Scientist: What surface of ribose 5-phosphate isomerase B does this minibinder cover? Here are the sequences.

Target: MQKVIIGSDHAGFQTKERIKKELGSEFEFVDVGTHNGDSVDYPIYAEKVGQQVAVTPGVKGVLVCGSGIGVSIAANKVNGIRAALCYNKRSAELARLHNDANVIATVGREETFDDPADVVRVFLKTDFSGEDRHARRVQQIMDIEKRN

Starting binder: GLRNFEGLSPREKRRRKYQIKISNHLDFLVALGATAQKAEARVAAMSPEERAAYEAKLAADGQSPESLVALDRALAERNIRQIEKLLEKLRAL

Predicted complex (target, then binder):
């Protein structure tokens, strides 16, 4: 059973709880908040999730907010994090296959996208392909972080 | 709160940065413990048949109840080590 760090702001709270409920038999979620619908600042939770994923090999992170845009930006500010904003199953699959993303940011309130629970499931079940060209580019991403 | 950096000197900003990081590690340890407690309770409530199926599912992934406890312990220890390192940095300010 894979361990997954999950967080959300208030806009993603209900969707985060549904993800944990629907996927909880497949994955062990460690929920760093938020824990209710009260207004909170999403960068706090992006940092909490990113901080744990960055220091724990093999552990993935899930962030749920309104559009997912801001939380993906914030998570990418944490050293070691490759956060992908994914709004459908295909983008979640590619984020893993090609980019070795270790955090998924997904949509909490958008009705025109795939079900966030399905998107997260695809992300968490897809392995990095390991192809040389993709591995090289992932290292180039990390080298940018290291030198800046 | 801790995240208000207005009017702080560089030394005070470093202090606040370390304090925020420590707080995040402590919050994670609480969340990890709560998750582990729920998992223990779920396993304790299993019938012999449910327990056998659960352990077989873990074994298919190369895991055991013991290896999951070891993973939780390793995560906790890693967070404690980070807290200790950050406390040293605070003392040096």
């Amino acid at each position: 059973m894979q361990k997954v760090i999950i967080g959300s702001d208030h806009a993603g709270f209900q969707t985060k709880e549904r993800i944990k409920k629907e996927l909880g038999s497949e994955f062990e979620f460690v929920d760093v908040g938020t824990h209710n619908g009260d207004s909170v600042d999403y960068p706090i939770y992006a940092e909490k999730v990113g901080q744990q994923v960055a220091v724990t090999p093999g552990v993935k992170g899930v962030l749920v907010c309104g559009s997912g845009i801001g939380v993906s930006i914030a998570a990418n500010k944490v050293n070691g994090i490759r956060a992908a904003l994914c709004y459908n199953k295909r983008s979640a699959e590619l984020a893993r296959l090609h980019n070795d993303a270790n955090v998924i940011a997904t949509v909490g309130r958008e009705e025109t996208f795939d079900d966030p629970a399905d998107v997260v499931r695809v992300f968490l079940k897809t392995d990095f392909s390991g192809e040389d060209r993709h591995a090289r580019r992932v290292q180039q991403i990390m080298d940018i972080e290291k030198r800046n | 709160g801790l995240r208000n950096f207005e009017g702080l000197s560089p030394r005070e900003k470093r202090r606040r940065k370390y304090q925020i990081k420590i707080s995040n590690h402590l919050d994670f340890l609480v969340a990890l413990g709560a998750t582990a407690q729920k998992a223990e309770a779920r396993v304790a409530a299993m019938s012999p048949e449910e327990r056998a199926a659960y352990e077989a599912k873990l074994a298919a992934d190369g895991q055991s109840p013991e290896s999951l406890v070891a993973l939780d312990r390793a995560l906790a220890e890693r967070n404690i080590r980070q807290i200790e390192k950050l406390l040293e940095k605070l003392r040096a300010l």

Colleague: It covers two strands and a neighbouring helix. The target's strands present hydrophobic Ile5 and Val30 beside charged Lys3 and Glu28, and its helix presents Lys48, Gln51, Gln52 and Val55. All structures and binding effects here come from computation, not measurement. Each step mutates the parent, the best design so far.

Scientist: Ala39, in the binder's first helix, only grazes target Glu28. Could you say whether Ala39→Arg is favourable for binding?

Colleague: Yes, it is predicted to be favourable, and it becomes the parent. Arginine lies against Glu28 and forms a salt bridge with it, which probably outweighs having the target's positive Lys3 nearby.

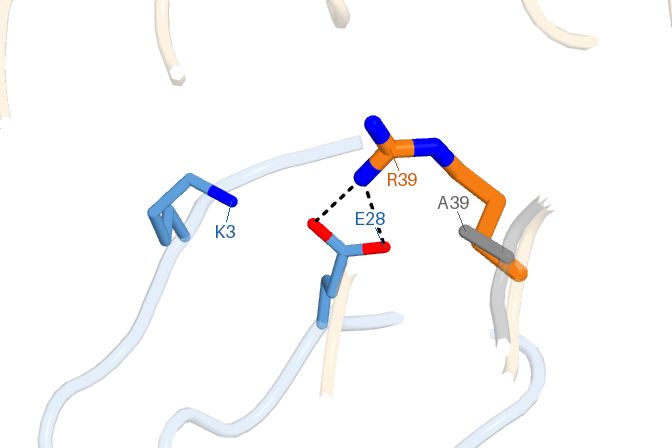
Ala39→Arg beside target Lys3 and Glu28, with the old side chain gray, the new one orange and target residues blue. The close-ups each come from a single predicted structure, whose polar contacts are dashed; the text goes by what most predictions agree on, which may be fewer bonds.

Scientist: Binder Lys57, in the second helix, just brushes target Ser25. Lys57→Glu: good idea or bad?

Colleague: Bad; predicted binding drops sharply, and no reliable bound arrangement emerges. Reversing the charge may disfavour the approach to this partly acidic surface, but so faint a contact doesn't explain the loss.

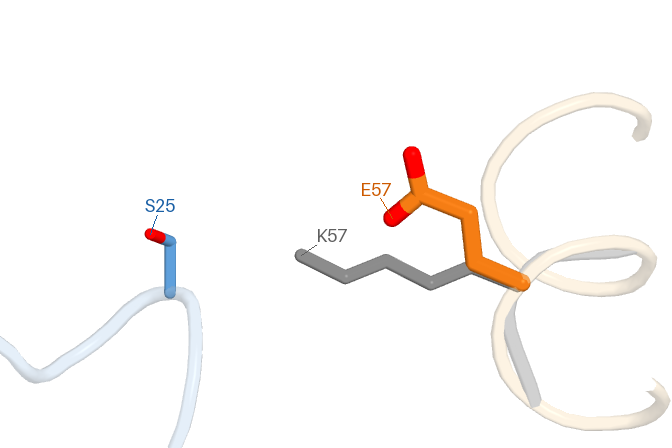
Lys57→Glu near target Ser25, with the variant laid onto the parent's pose.

Scientist: Binder Arg39 pairs with target Glu28 and sits near Lys3. Is Arg39→Ile harmful or helpful?

Colleague: Harmful, according to the prediction, so arginine stays. Isoleucine still touches Glu28, and binder Leu58 gains contact with target Met1, but the salt bridge is gone. Packing alone seems a poor substitute for the charge pair.

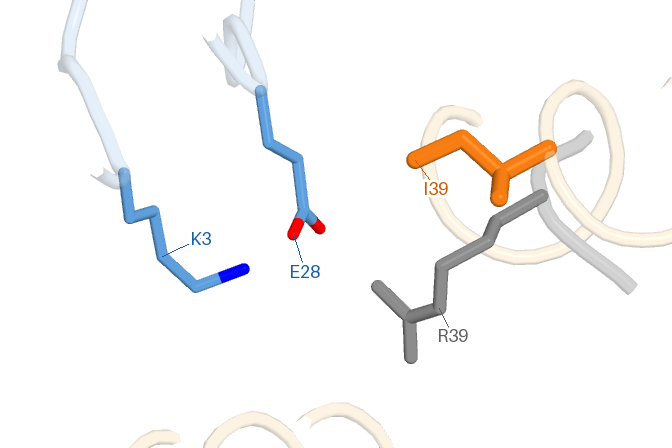
Arg39→Ile beside target Lys3 and Glu28.

Scientist: Gln63, in a binder loop, rests on target Met1 and hydrogen-bonds to its backbone. Does Gln63→Met weaken or strengthen the association?

Colleague: It greatly weakens the modelled association, leaving the binder's placement uncertain. Methionine has similar reach but lacks the amide, so the backbone hydrogen bond may be an important anchor.

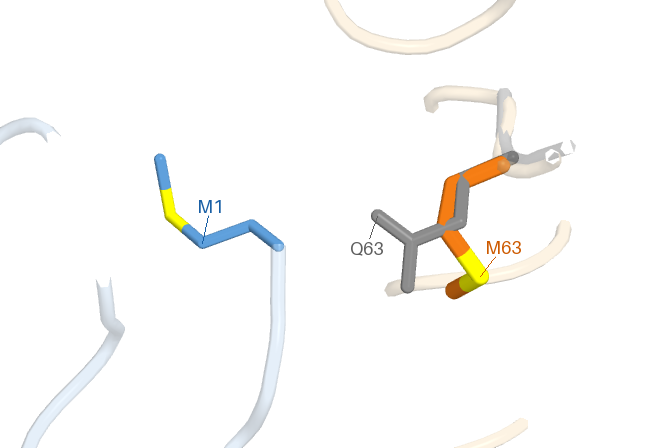
Gln63→Met near target Met1, superimposed on the parent's pose.

Scientist: Phe28, in the binder's first helix, sits against target Ile5, Val30 and Gln52. Would Phe28→Leu be worth keeping?

Colleague: Not especially; predicted binding barely changes, so phenylalanine stays. Leucine retains only Gln52, and binder Thr35 loses target Val30. Meanwhile binder Lys21 and Arg78 gain packing against target Gln51 and Thr56, respectively, which may compensate.

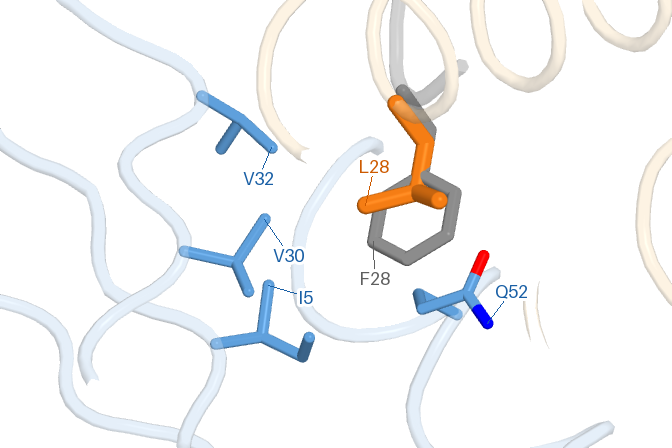
Phe28→Leu among target Ile5, Val30, Val32 and Gln52.

Scientist: Binder Ala31, on the same helix, lightly touches target Val30 and Asp31. Is Ala31→Asp a favourable change?

Colleague: It is predicted to be neutral, and the parent stands. The new aspartate contacts target Asp31, though their like charges seem a poor match. Binder Phe28 reaches target Val32, and binder Asp61 hydrogen-bonds to the target's Met1 backbone, while binder Thr35 loses its bond to the target's Phe29 backbone. These shifts may cancel out.

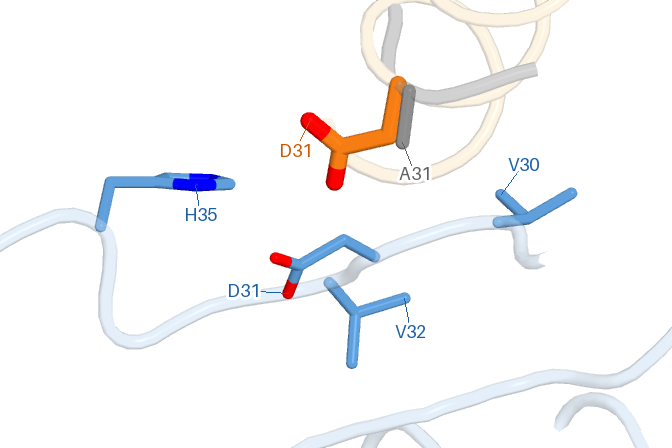
Ala31→Asp beside target Val30, Asp31, Val32 and His35.

Scientist: Then Ala31→Met, at that same light contact with target Val30 and Asp31: good idea or bad?

Colleague: Bad; computed binding falls steeply, with no dependable docking. Since alanine and aspartate both fit, the longer methionine may exceed the space available.

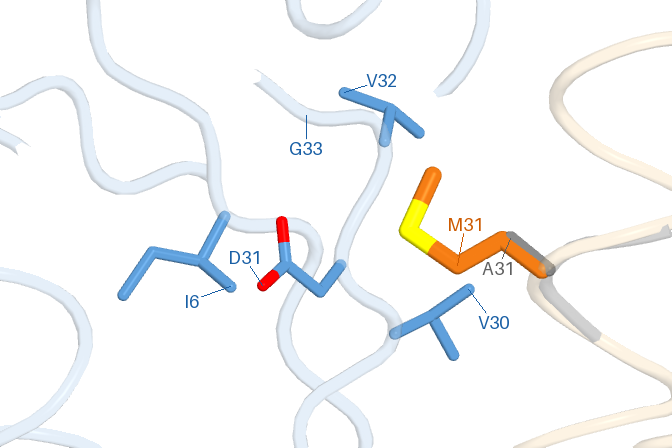
Ala31→Met laid onto the parent's pose, near target Ile6, Val30, Asp31, Val32 and Gly33.

Scientist: Asp72, in the binder's third helix, forms a salt bridge with target Lys3 but lies near target Glu28. Is Asp72→Ile harmful or helpful?

Colleague: Very harmful in the prediction, and no convincing complex forms. Losing the partner for Lys3 probably costs much more than is saved by relieving repulsion from Glu28.

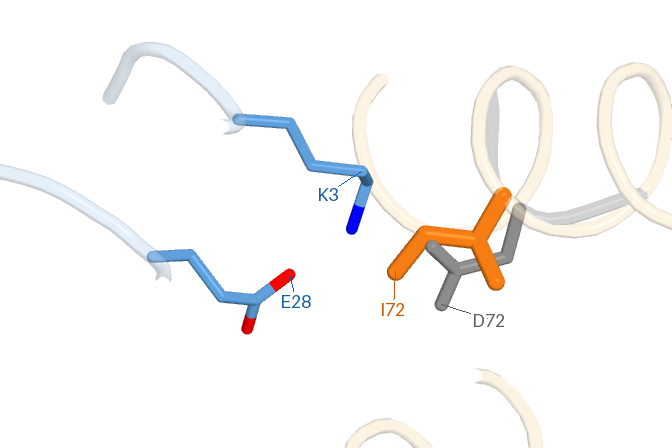
Asp72→Ile near target Lys3 and Glu28, superimposed on the parent's pose.

Scientist: In the parent, His25 on the binder's first helix scarcely reaches target Gln51 and Gln52. Does His25→Phe weaken or strengthen the association?

Colleague: It strengthens the predicted association and joins Arg39 in the new parent. The ring lies against target Gln51 and Val55. Binder Lys21 and Asn24 also settle against Gln51, and Asn24 hydrogen-bonds to target Lys48, although binder Thr35 loses its bond to target Phe29. A larger, more hydrophobic ring plausibly seats the two helices together better.

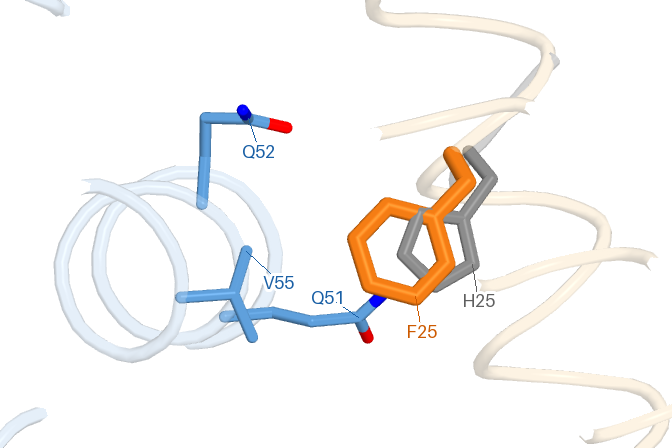
His25→Phe beside target Gln51, Gln52 and Val55.

Scientist: Binder Asn79, in the third helix, only skims target Gln52. Would Asn79→Ala be worth keeping?

Colleague: Not especially; expected binding hardly moves, so asparagine stays. Alanine skims Gln52 too. Elsewhere, binder Phe25 gains target Gln52, binder Leu32 trades target Lys3 for Val30, and Thr35 recovers its backbone bond. The amide appears dispensable.

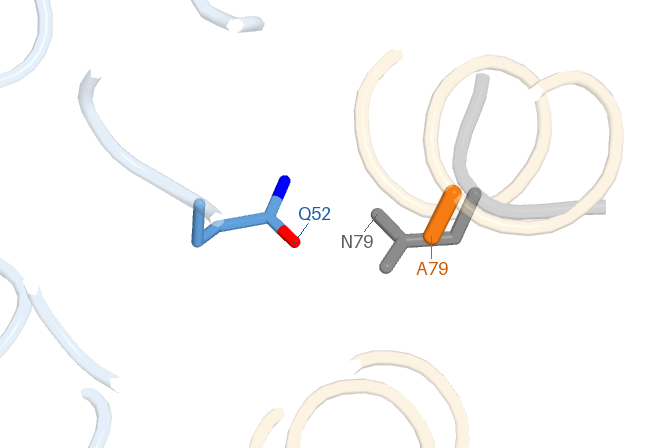
Asn79→Ala beside target Gln52.

Scientist: With Phe25 in place, binder Phe28 still contacts target Ile5, Val30 and Gln52. Could you say whether Phe28→Leu is favourable in this parent?

Colleague: No, here it is predicted to be unfavourable. Leucine keeps Ile5 and Gln52 but misses Val30, and binder Asn24 loses its hydrogen bond to target Lys48. Gains at binder Thr35 and Arg78 apparently don't make up for that. A mutation that is neutral in one parent can be costly in another.

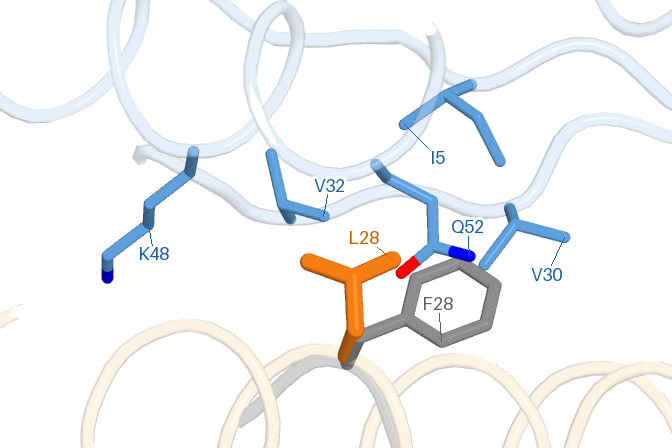
Phe28→Leu among target Ile5, Val30, Val32, Lys48 and Gln52.

Scientist: Phe28→Tyr adds a hydroxyl to the ring lying on target Ile5, Val30 and Gln52. Good idea or bad?

Colleague: Bad; predicted binding drops a long way. The binder adopts a different pose, with tyrosine against target Pro43 and Ile44 and hydrogen-bonded to Glu47. The original, largely hydrophobic site probably has no room or partner for the hydroxyl.

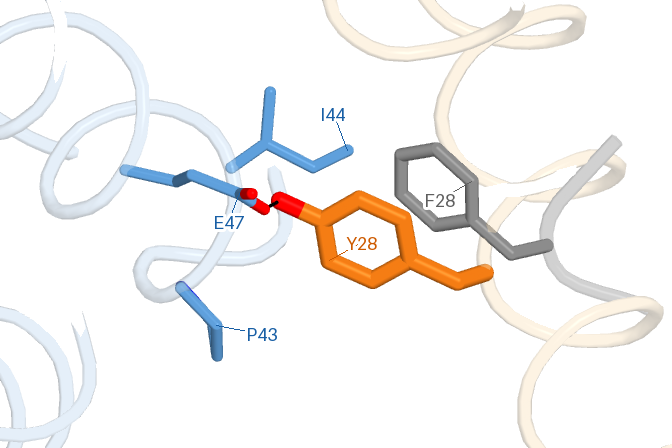
Phe28→Tyr near target Pro43, Ile44 and Glu47, with the old binder laid onto the new pose.

Scientist: Arg78, in the binder's third helix, hydrogen-bonds to the backbone of target Val55. Is Arg78→Pro harmful or helpful?

Colleague: Harmful, as modelled. Proline touches Val55 but cannot donate that bond. Binder Leu32 shifts from target Lys3 to Val30, binder Thr35 loses Val30, and binder Asp61 loses its bond to target Met1. Proline may also distort the helix, so the missing bond need not be the whole cause.

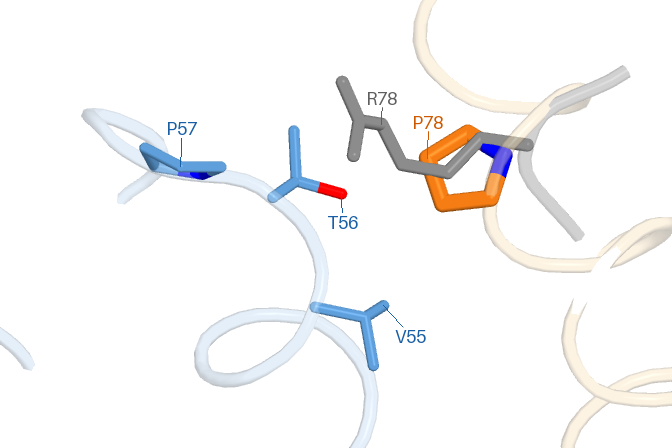
Arg78→Pro beside target Val55, Thr56 and Pro57.

Scientist: Binder Phe25 covers target Gln51 and Val55. Does Phe25→Val weaken or strengthen the association?

Colleague: It weakens it in the prediction. Valine merely grazes target Gln52, binder Lys21 loses its contacts with Gln51, and binder Asn24 loses its bond to target Lys48. Taken with histidine, this suggests that the position needs both reach and hydrophobicity.

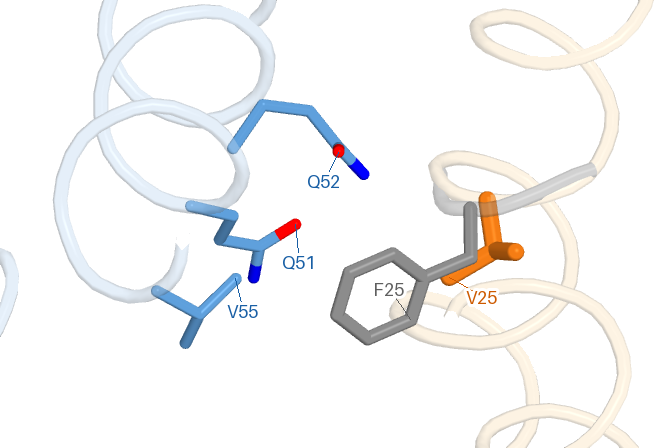
Phe25→Val beside target Gln51, Gln52 and Val55.

Scientist: Binder Arg39 still bridges to target Glu28, close to Lys3. If Arg39→Ala restores the starting residue, is it worth keeping?

Colleague: No, predicted binding declines severely, and the binder has no trustworthy placement. Like the isoleucine result, this points to the salt bridge. The contacts don't explain the severity, though, since the starting design docks with alanine here.

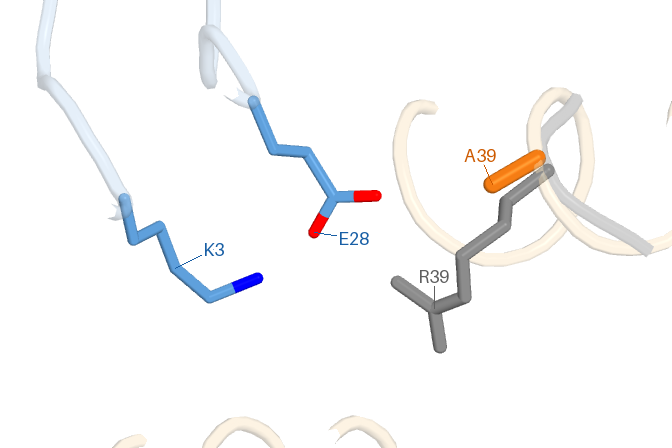
Arg39→Ala near target Lys3 and Glu28, laid onto the parent's pose.

Scientist: Binder Asn79 remains in marginal contact with target Gln52. Is Asn79→Ser a favourable change?

Colleague: It is computed to be neither favourable nor harmful, and the parent stands. Serine hydrogen-bonds to Gln52, and binder Phe25, Leu32 and Thr35 gain the same contacts as with alanine. The new bond may be worth little more than the bonds to water it replaces.

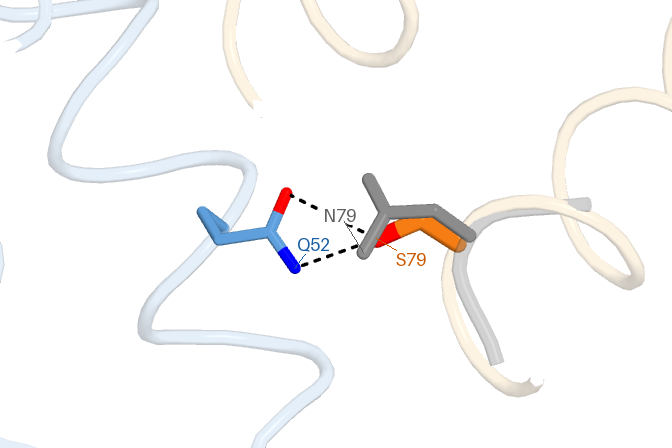
Asn79→Ser beside target Gln52.

Scientist: Which design comes out best overall?

Colleague: The one carrying Ala39→Arg and His25→Phe. It is predicted to bind far better than the start, and its interface is modelled with confidence.

Final binder: GLRNFEGLSPREKRRRKYQIKISNFLDFLVALGATAQKREARVAAMSPEERAAYEAKLAADGQSPESLVALDRALAERNIRQIEKLLEKLRAL

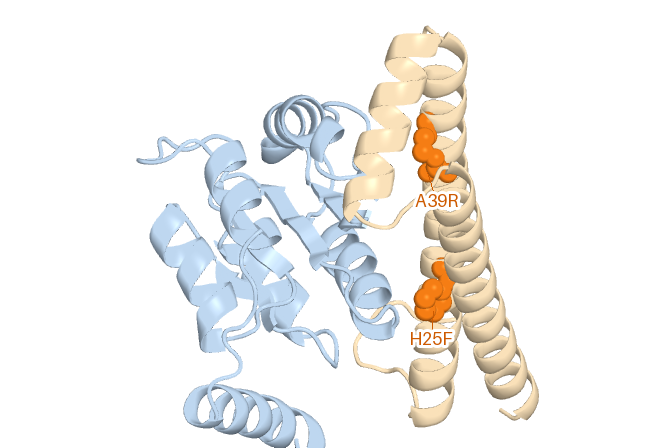
The whole final complex, with the target pale blue, the binder pale orange and side chains that differ from the start as orange spheres.

Scientist: So what does this target want from a binder?

Colleague: The predictions favour two nonpolar aromatic rings on the binder's first helix: Phe25 over target Gln51 and Val55, and Phe28 over target Ile5, Val30 and Gln52. They also favour opposite charges facing the target's strands, with binder Arg39 meeting Glu28 and binder Asp72 meeting Lys3. Around the edge, they support keeping the binder's hydrogen-bond donors Lys57, Gln63 and Arg78, which in the final model reach the target backbone at Ser25, Met1 and Val55, respectively.

Binder position 79 tolerates alanine or serine, and position 31 appears to need a short side chain. The predictions argue against shrinking either phenylalanine, adding a hydroxyl at 28, putting a long side chain at 31, reversing the charge at 57, introducing proline at 78, or replacing the polar groups at 39, 63 and 72 with hydrophobic ones.